# Fitting a helical minibinder to a sheet of mixed polarity

A protein surface that mixes exposed hydrocarbon with charge asks two things of a binder: it must cover the nonpolar side chains, and it must leave each charged group with either water or a partner. The site on this TIGR02450 family Trp-rich protein from Pseudomonadota is such a surface. Its strands and neighbouring loops present leucine, isoleucine, valine and tryptophan among several lysines, a histidine and a glutamate.

Target sequence: MSTKINPKKLLLSKWTAVAPRNKEKHFIVTKLLLPENPPTPLEFIELEAVYSKRVHVLPWRALNDTAAWRPGWH

Starting minibinder, 81 residues: SENRAEALAVLAAGKPSPKQRRKVFRKVRRQMFRELKKIYPNMSKKSISKEASQLAAKIVKNRPIAQMAQVLAEEDEDEDD

Folding the sequences together gives this model.
Amino acid sequence: MSTKINPKKLLLSKWTAVAPRNKEKHFIVTKLLLPENPPTPLEFIELEAVYSKRVHVLPWRALNDTAAWRPGWH
Amino acid sequence: SENRAEALAVLAAGKPSPKQRRKVFRKVRRQMFRELKKIYPNMSKKSISKEASQLAAKIVKNRPIAQMAQVLAEEDEDEDD
């Protein structure tokens, strides 16, 4: 059973990497990459590592993987 | 509440005023300051403020109108300081 995520509310959401790499433990969603065809559902987001400011583009459903992501900053 | 009325005005206008954008910035910065302090308790307040401001600016720059209205409406009169 994965975390229930409402993709429309992902902007500003805070996430913790369960197994941090490169000192990148805490992340925040800074952008929802809305598709060109507005009826098409949101698929991709920009997740920014707080420490490094590196931006990672990933499918928002990847945040459902509780082995990789924990909601909130812990 | 006053914050909810302001959010509705933004939606009706279709864009936030410069004053409302500044208000969104301050609300986001305050929230980020609290959250960053939790994860970086040993970082100076000056450094945390800088990071919070950078995040707030990014959020304000990249937000659609509906999301800016949402920020104006939320966490309004809680005064947890």
């Amino acid at each position: 059973m994965s975390t229930k995520i409402n993709p429309k509310k992902l902007l500003l959401s805070k996430w913790t990497a369960v197994a941090p790499r490169n000192k990148e433990k805490h992340f925040i969603v800074t952008k929802l990459l809305l598709p060109e065809n507005p009826p098409t559902p949101l698929e991709f987001i920009e997740l920014e590592a707080v420490y490094s400011k590196r931006v990672h583009v990933l499918p928002w459903r990847a945040l459902n993987d509780t082995a990789a992501w924990r909601p909130g900053w812990h | 509440s006053e914050n909810r009325a302001e959010a509705l005005a933004v939606l009706a206008a279709g864009k936030p005023s410069p004053k409302q954008r500044r208000k969104v910035f301050r609300k986001v910065r305050r929230q980020m300051f609290r959250e960053l302090k939790k994860i970086y308790p040993n970082m100076s307040k000056k450094s945390i403020s800088k990071e919070a401001s950078q995040l707030a600016a990014k959020i304000v720059k990249n937000r659609p109108i509906a999301q800016m209205a949402q920020v104006l409406a939320e966490e309004d009169e809680d005064e947890d300081d």

In the starting design, helix 2 of the binder lays Val28 against target Leu12, Met32 against target Ile28, and Glu35, Leu36 and Ile39 around target Trp73. Tyr40, in the following loop, meets target Val50. Helix 3 pairs Glu51 and Gln54 with target Lys53 and Lys58 with target Glu48, while Ile59 covers target Leu12 and Thr30. Beyond it, Arg63 and Gln67 rest against target Leu11.

All structures and outcomes here come from computed predictions, and no affinity has been measured. Substitutions are always in the binder.

## 1. M32L and R63L

The mutant carrying M32L and R63L is a better predicted binder than the starting design. In helix 2, Leu32 meets target Leu12, whereas methionine lay against target Ile28. In the loop after helix 3, Leu63 takes over the arginine's contact with target Leu11. Binder Lys58 and Gln67 lose their packing against target Glu48 and Leu11, respectively.

Removing a charge beside exposed leucines plausibly suits this patch, although the two substitutions cannot be judged separately. Both enter the running best.

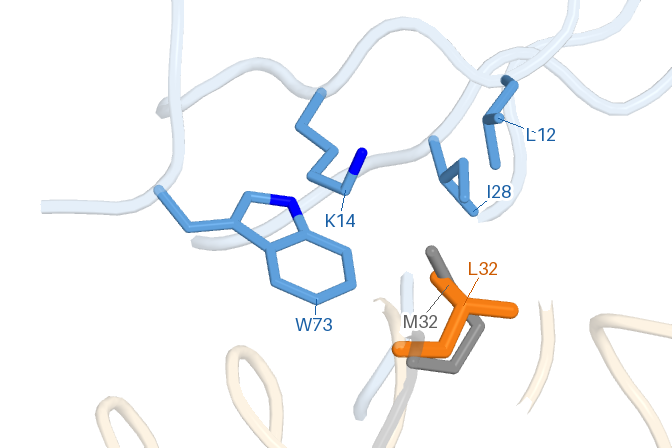
M32L beside target Leu12, Lys14, Ile28 and Trp73, with the old side chain in gray, the new one in orange and target residues in blue. In every panel, a dashed line is a polar contact in that particular model; the text follows the consensus of the predictions, so the two can differ.

## 2. Q54E

Q54E, in helix 3, is predicted to be tolerated, ranking about level with the running best. The glutamine's hydrogen bond to target Lys53 becomes a salt bridge. An ion pair near solvent often repays little more than the cost of displacing its water, which may be why the exchange is neutral. Gln54 stays.

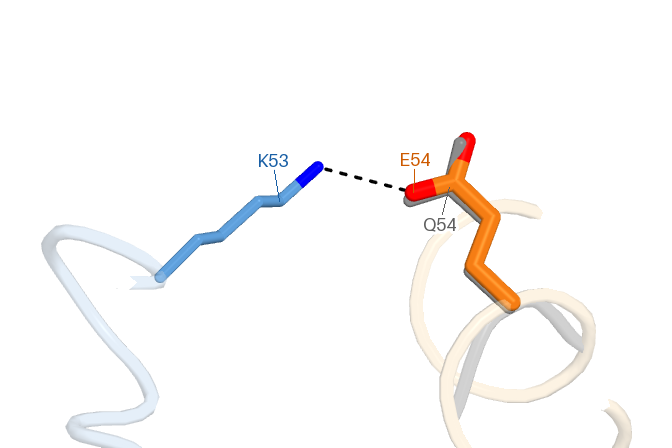
Q54E next to target Lys53.

## 3. I39A and L55A

Together, I39A and L55A are predicted to weaken binding greatly. Ile39 in helix 2 spans target His26 and Trp73, but alanine reaches only the tryptophan. Leu55 in helix 3 just grazes target Ile28, Thr30 and Glu48, and alanine makes no lasting contact there.

Binder Tyr40 gains a hydrogen bond to target His26 and Gln67 returns to target Leu11, without making up the difference. Lost nonpolar bulk at either position is the likely cost, and neither alanine is kept.

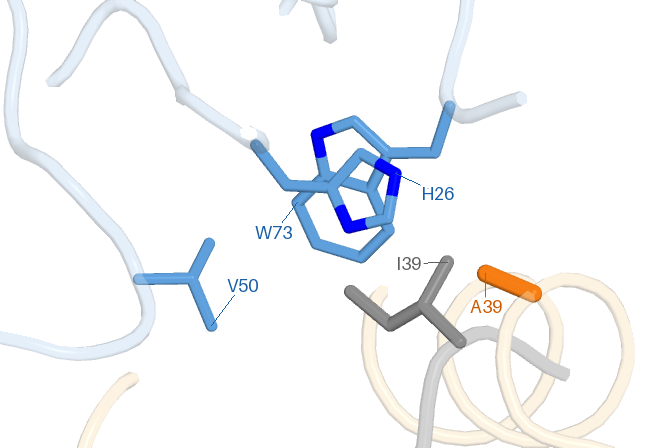
I39A with target His26, Val50 and Trp73.

## 4. E35A and Q67L

With E35A and Q67L, predicted affinity is essentially unchanged. Ala35 in helix 2 still touches target Lys14 and Trp73, as glutamate did. In helix 4, Leu67 settles against target Leu11 and the target's own Leu32, where glutamine made only glancing contacts.

The carboxylate at position 35 therefore looks dispensable, unless the new leucine masks its loss. The running best stays as it is.

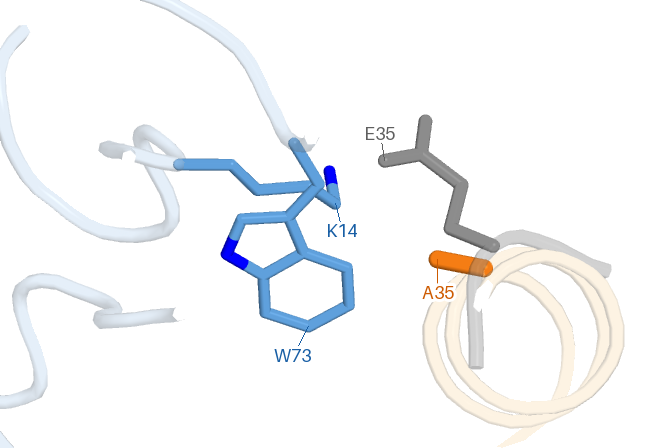
E35A alongside target Lys14 and Trp73.

## 5. E35V and I59W

Combining E35V with I59W gives a far poorer predicted binder, which is set aside. The mutant cannot be placed reliably on the target, so only the old contacts offer clues. Ile59 in helix 3 nestles among target Leu11, Leu12, Ile28 and Thr30, where an indole may be too large. Valine at position 35, beside target Lys14 and Trp73, is also a weaker helix former than glutamate and could contribute.

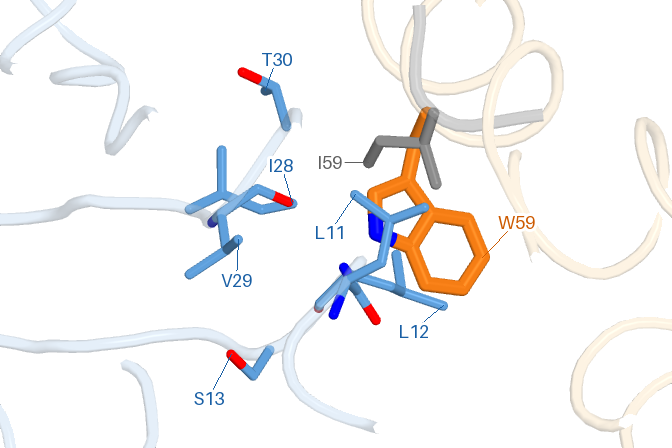
I59W laid onto the earlier design's pose, among target Leu11, Leu12, Ile28 and Thr30.

## 6. V28K, L32I and E35Y

The helix 2 substitutions V28K, L32I and E35Y are predicted to be severely damaging as a set. No dependable binding arrangement emerges. In the running best, Val28 and Leu32 face target Leu12, so lysine would bring charge toward a nonpolar patch, and isoleucine would move a branch closer to the helix backbone. Tyrosine might crowd target Lys14 and Trp73. Any of these could be responsible, and none is retained.

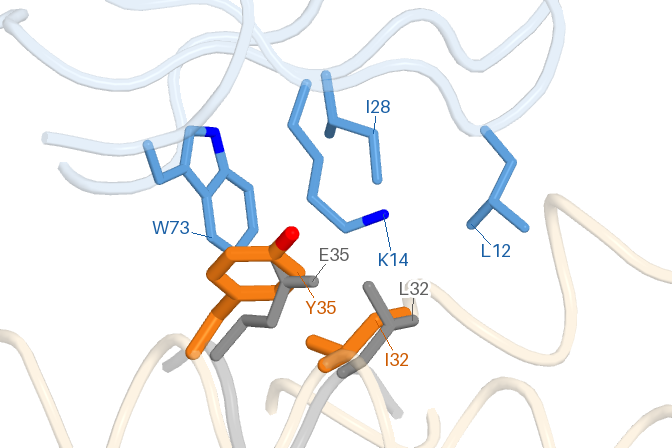
E35Y and L32I superimposed on the earlier design's pose, with target Leu12, Lys14, Ile28 and Trp73.

## 7. L36Y

Predicted affinity increases with L36Y alone. Leucine at this helix 2 position touched target Trp73, whereas tyrosine reaches target Val50. Elsewhere, binder Gln31 gains a hydrogen bond to target Lys14, Lys58 again lies against target Glu48, and Asn62 forms a backbone hydrogen bond with target Lys31.

The longer aromatic side chain probably fits this loop region better, and the distant changes suggest that it helps seat the whole binder. Tyr36 joins the running best.

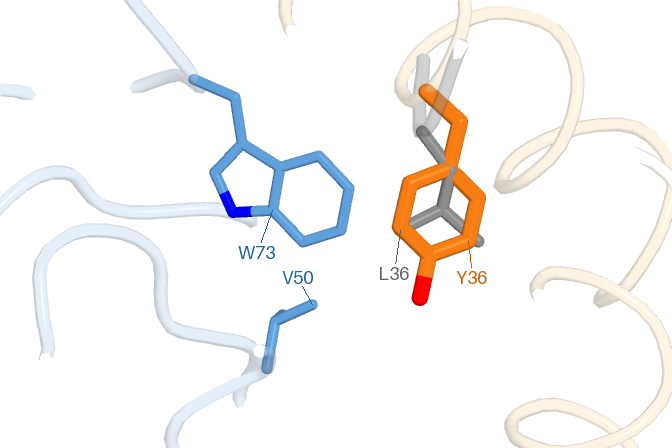
L36Y near target Val50 and Trp73.

## 8. E35D, I39L and L55M

The E35D, I39L and L55M mutant ranks lower than the running best. Locally it looks attractive: Asp35 adds a salt bridge to target Lys14, Leu39 extends to target Val50, and Met55 lies against target Thr30 and Glu48.

However, binder Gln31 loses its hydrogen bond to target Lys14, Lys58 its packing against target Glu48, and Ile59 its contact with target Leu12. With gains and losses both present, the contacts do not clearly explain the result. All three substitutions are dropped.

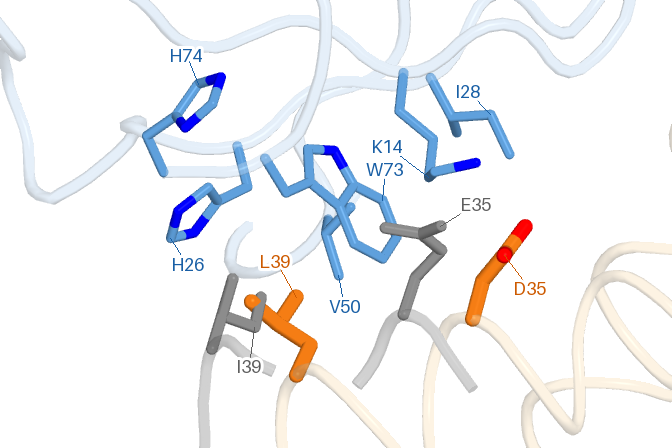
I39L and E35D with target Lys14, His26, Val50 and Trp73.

## 9. E35K and L55R

Predicted affinity decreases sharply when E35K is paired with L55R. The model finds no convincing placement for this mutant. Judging from the running best, Lys35 would sit beside the like charge of target Lys14. Arg55 might reach target Glu48, but would also put a bulky charged group over target Ile28. Repulsion and poor solvation are both plausible, and the pair is not carried forward.

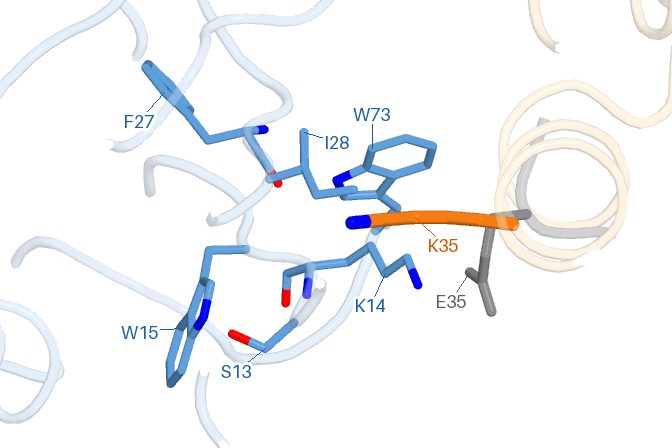
E35K overlaid on the earlier design's pose, near target Lys14, Ile28 and Trp73.

## 10. Q54R

On its own, Q54R is predicted to weaken binding. Gln54 now only brushes target Lys53. Arginine forms a salt bridge with target Glu48, but lies along that lysine with the positive charges close together.

The hydrogen bonds from binder Gln31 and Asn62 also disappear, as does the packing of Lys58 against target Glu48. Repulsion and these losses may outweigh the new ion pair and some added nonpolar contact from Leu55 and Ile59. The running best is unchanged.

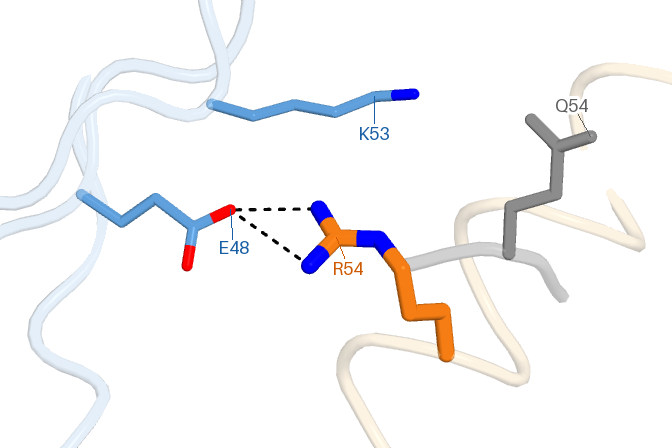
Q54R with target Glu48 and Lys53.

## 11. I39V, Q54R and L63M

The combination of I39V, Q54R and L63M ranks higher than the running best. The binder shifts on the target, and Arg54 now bridges to target Glu48 and lies along target Lys53 without the close approach of like charges. Val39 keeps target Trp73 but gives up target His26, which binder Tyr40 engages through both packing and a hydrogen bond. Met63 holds the contact with target Leu11, and Leu32 regains target Leu12.

The contacts lost in mutant 10 are lost here too, so they seem not to be essential. Since Q54R alone ranks lower, the gain depends on I39V, L63M or both, perhaps because they allow a placement that accommodates arginine. All three are carried forward.

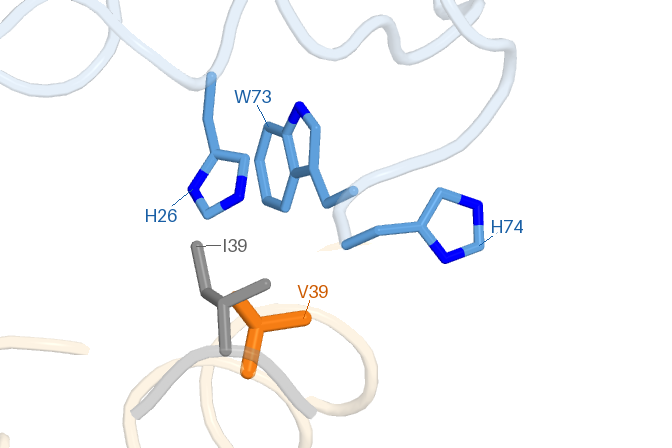
I39V beside target His26, Trp73 and His74.

## 12. E35K, E51M and L55E

E35K, E51M and L55E together make a much poorer predicted binder. Its position on the target is too uncertain to read contacts from. Lys35 would again confront target Lys14, Met51 cannot preserve the salt bridge from helix 3 to target Lys53, and Glu55 would replace a leucine on target Ile28 with a carboxylate near target Glu48. Each is a possible mismatch, and none is adopted.

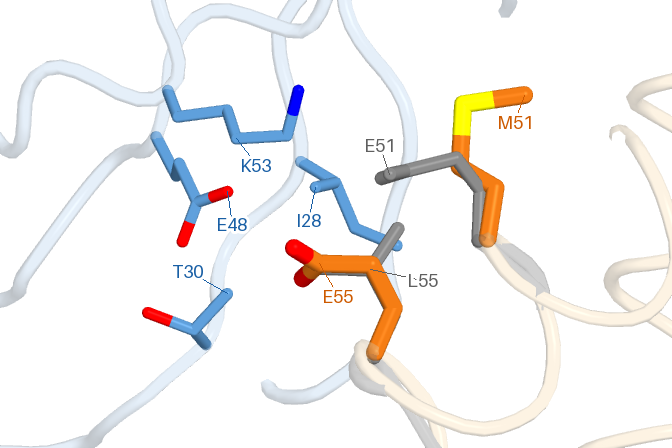
L55E and E51M laid onto the earlier design's pose, with target Ile28, Thr30, Glu48 and Lys53.

## 13. Y40L

The loop substitution Y40L is predicted to be damaging. Leucine still touches target Val50, but loses both the hydrogen bond and the packing that tyrosine made with target His26. Binder Val39 picks up the histidine, while Leu55 and Ile59 come away from target Ile28.

Hydrophobicity alone thus seems insufficient here, though this mutant cannot separate the value of the ring from that of its hydroxyl. Tyr40 remains.

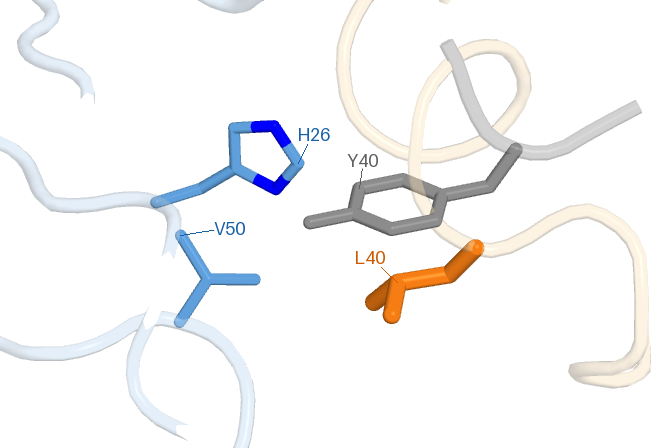
Y40L next to target His26 and Val50.

## 14. V28W, Y36L and Y40Q

A mutant with V28W, Y36L and Y40Q ranks far lower and is discarded. Trp28 meets target Leu12 as valine did. Leu36 retains target Trp73 but not Val50, and Gln40 retains target Val50 but not His26. Farther away, binder Glu51 approaches the like charge of target Glu48, and Gln67 lets go of target Leu11.

The loss at the histidine echoes mutant 13 and probably contributes, but the size of the drop cannot be assigned to one substitution.

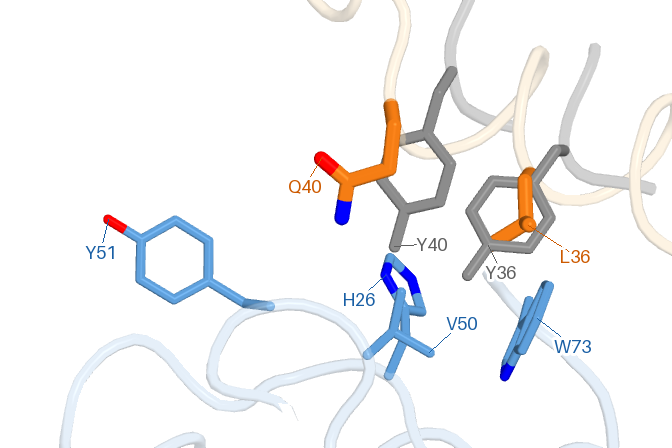
Y40Q and Y36L among target His26, Val50, Tyr51 and Trp73.

## 15. R54K, N62Q and M63N

Introducing R54K, N62Q and M63N is predicted to weaken binding substantially. Lys54 keeps arginine's charge but loses its salt bridge to target Glu48 and finds no stable partner. At the end of helix 3 and in the next loop, Gln62 and Asn63 both form hydrogen bonds to the backbone of target Thr30.

Meanwhile, binder Leu32 and Ile59 lose target Leu12 and Leu11, respectively. The new hydrogen bonds, which must compete with water, apparently do not repay the lost ion pair and nonpolar contact. The running best stands.

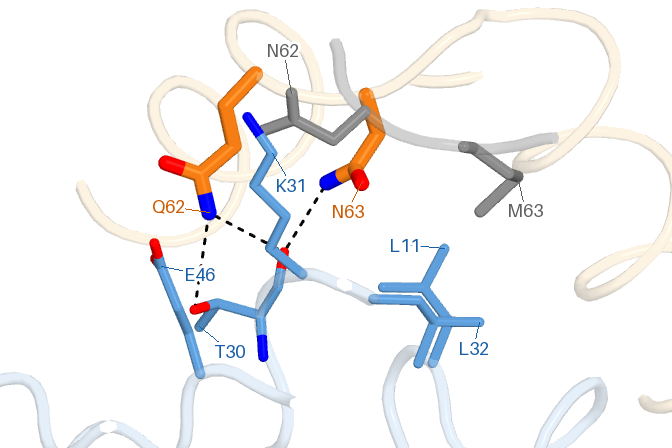
N62Q and M63N with target Leu11, Thr30 and Lys31.

## 16. V39L, Y40S and I59T

Predicted affinity decreases with V39L, Y40S and I59T. Leu39 spreads across target His26, Val50 and Trp73, but the short Ser40 no longer engages the target. Thr59 keeps most of isoleucine's neighbours while losing target Ile28, and it brings a hydroxyl into largely nonpolar surroundings. Either polar replacement could outweigh the leucine's wider reach, and the set is not kept.

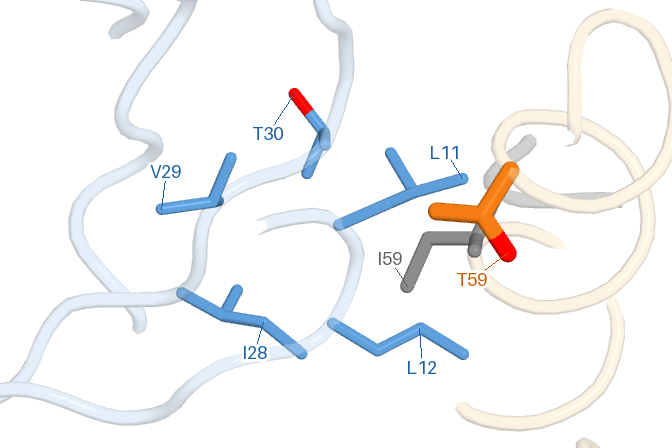
I59T among target Leu11, Leu12, Ile28, Val29 and Thr30.

## 17. E35D and I59M

Pairing E35D with I59M yields a poorer predicted binder. Asp35 again adds a salt bridge to target Lys14, and Met59 keeps isoleucine's partners while also reaching target Val29. The only evident loss is between binder Leu55 and target Ile28, so the contacts explain little. Aspartate's low helix propensity or the cost of ordering a flexible methionine may matter. Glu35 and Ile59 stay.

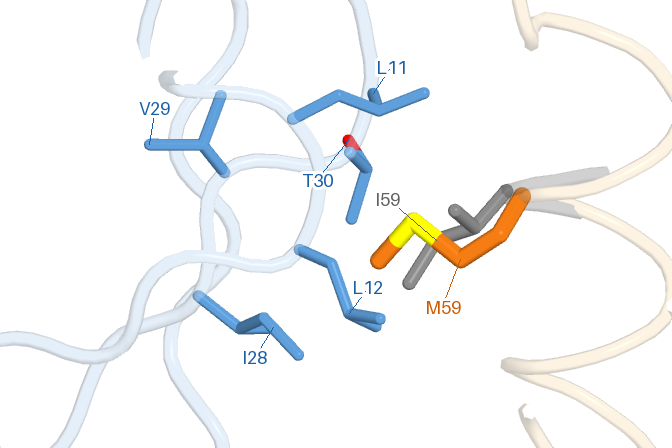
I59M with target Leu11, Leu12, Ile28, Val29 and Thr30.

## 18. Y36L

The reversion Y36L is predicted to be tolerated, with no clear change in rank. Leucine touches target Trp73 but not Val50. Binder Tyr40 loses its packing against target His26 as Val39 takes that contact up, and Glu51 moves near target Glu48.

The advantage of tyrosine in mutant 7 therefore appears to depend on the surrounding sequence, and Y36L alone does not account for mutant 14. The running best keeps Tyr36.

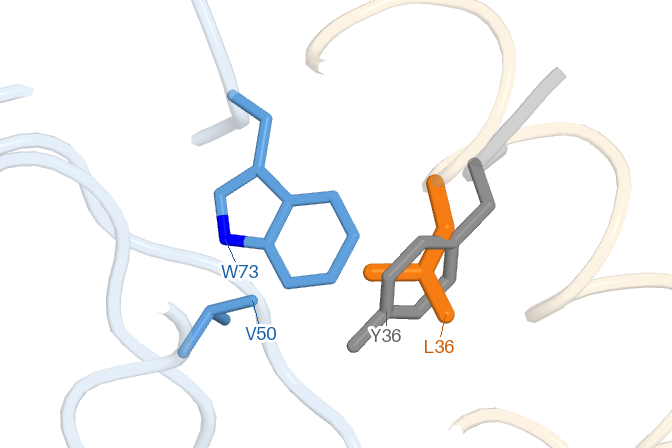
Y36L beside target Val50 and Trp73.

## The final design and what this target wants

The best design overall is mutant 11, which differs from the start by M32L, L36Y, I39V, Q54R and R63M. It ranks far higher than the starting design, and its interface is predicted with confidence.

Final sequence: SENRAEALAVLAAGKPSPKQRRKVFRKVRRQLFREYKKVYPNMSKKSISKEASRLAAKIVKNMPIAQMAQVLAEEDEDEDD

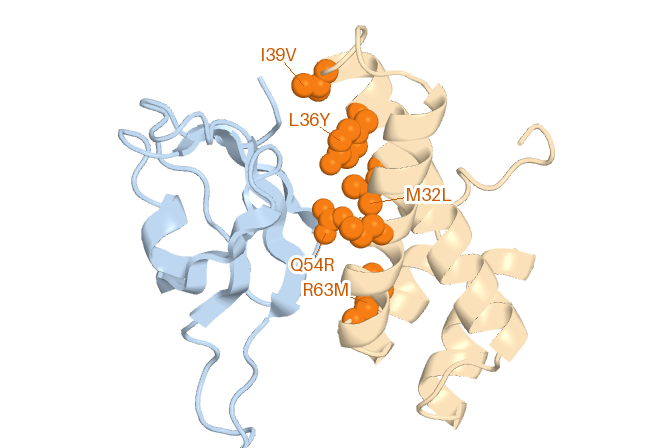
The whole final complex, with the target in pale blue, the binder in pale orange and the side chains that differ from the start as orange spheres.

The predictions favor medium-sized nonpolar side chains over the patch formed by target Leu11, Leu12, Ile28 and Thr30. Binder Ile59 sits at its centre, flanked by Val28, Leu32, Leu55 and Met63, while Gln67 hydrogen-bonds to the backbone of target Leu11. Every mutant that alters position 55 or 59 ranks lower, although each also carries other substitutions.

Around target His26, Val50 and Trp73, they favor tyrosine at binder position 40, where it offers both a ring and a hydrogen bond, with valine beside it at 39. Position 36 accepts tyrosine or leucine in the final background. Position 35 is served by glutamate, and apparently by alanine, whereas mutants containing lysine, aspartate, valine or tyrosine there all rank lower, again in combination with other changes.

At target Glu48 and Lys53, the favored arrangement is the complementary set of binder Glu51, Arg54 and Lys58, provided that the arginine's charge can stay clear of the target lysine. The predictions argue against placing charge or great bulk on the nonpolar patch, against replacing Tyr40, and against trading established nonpolar contacts for extra hydrogen bonds or salt bridges.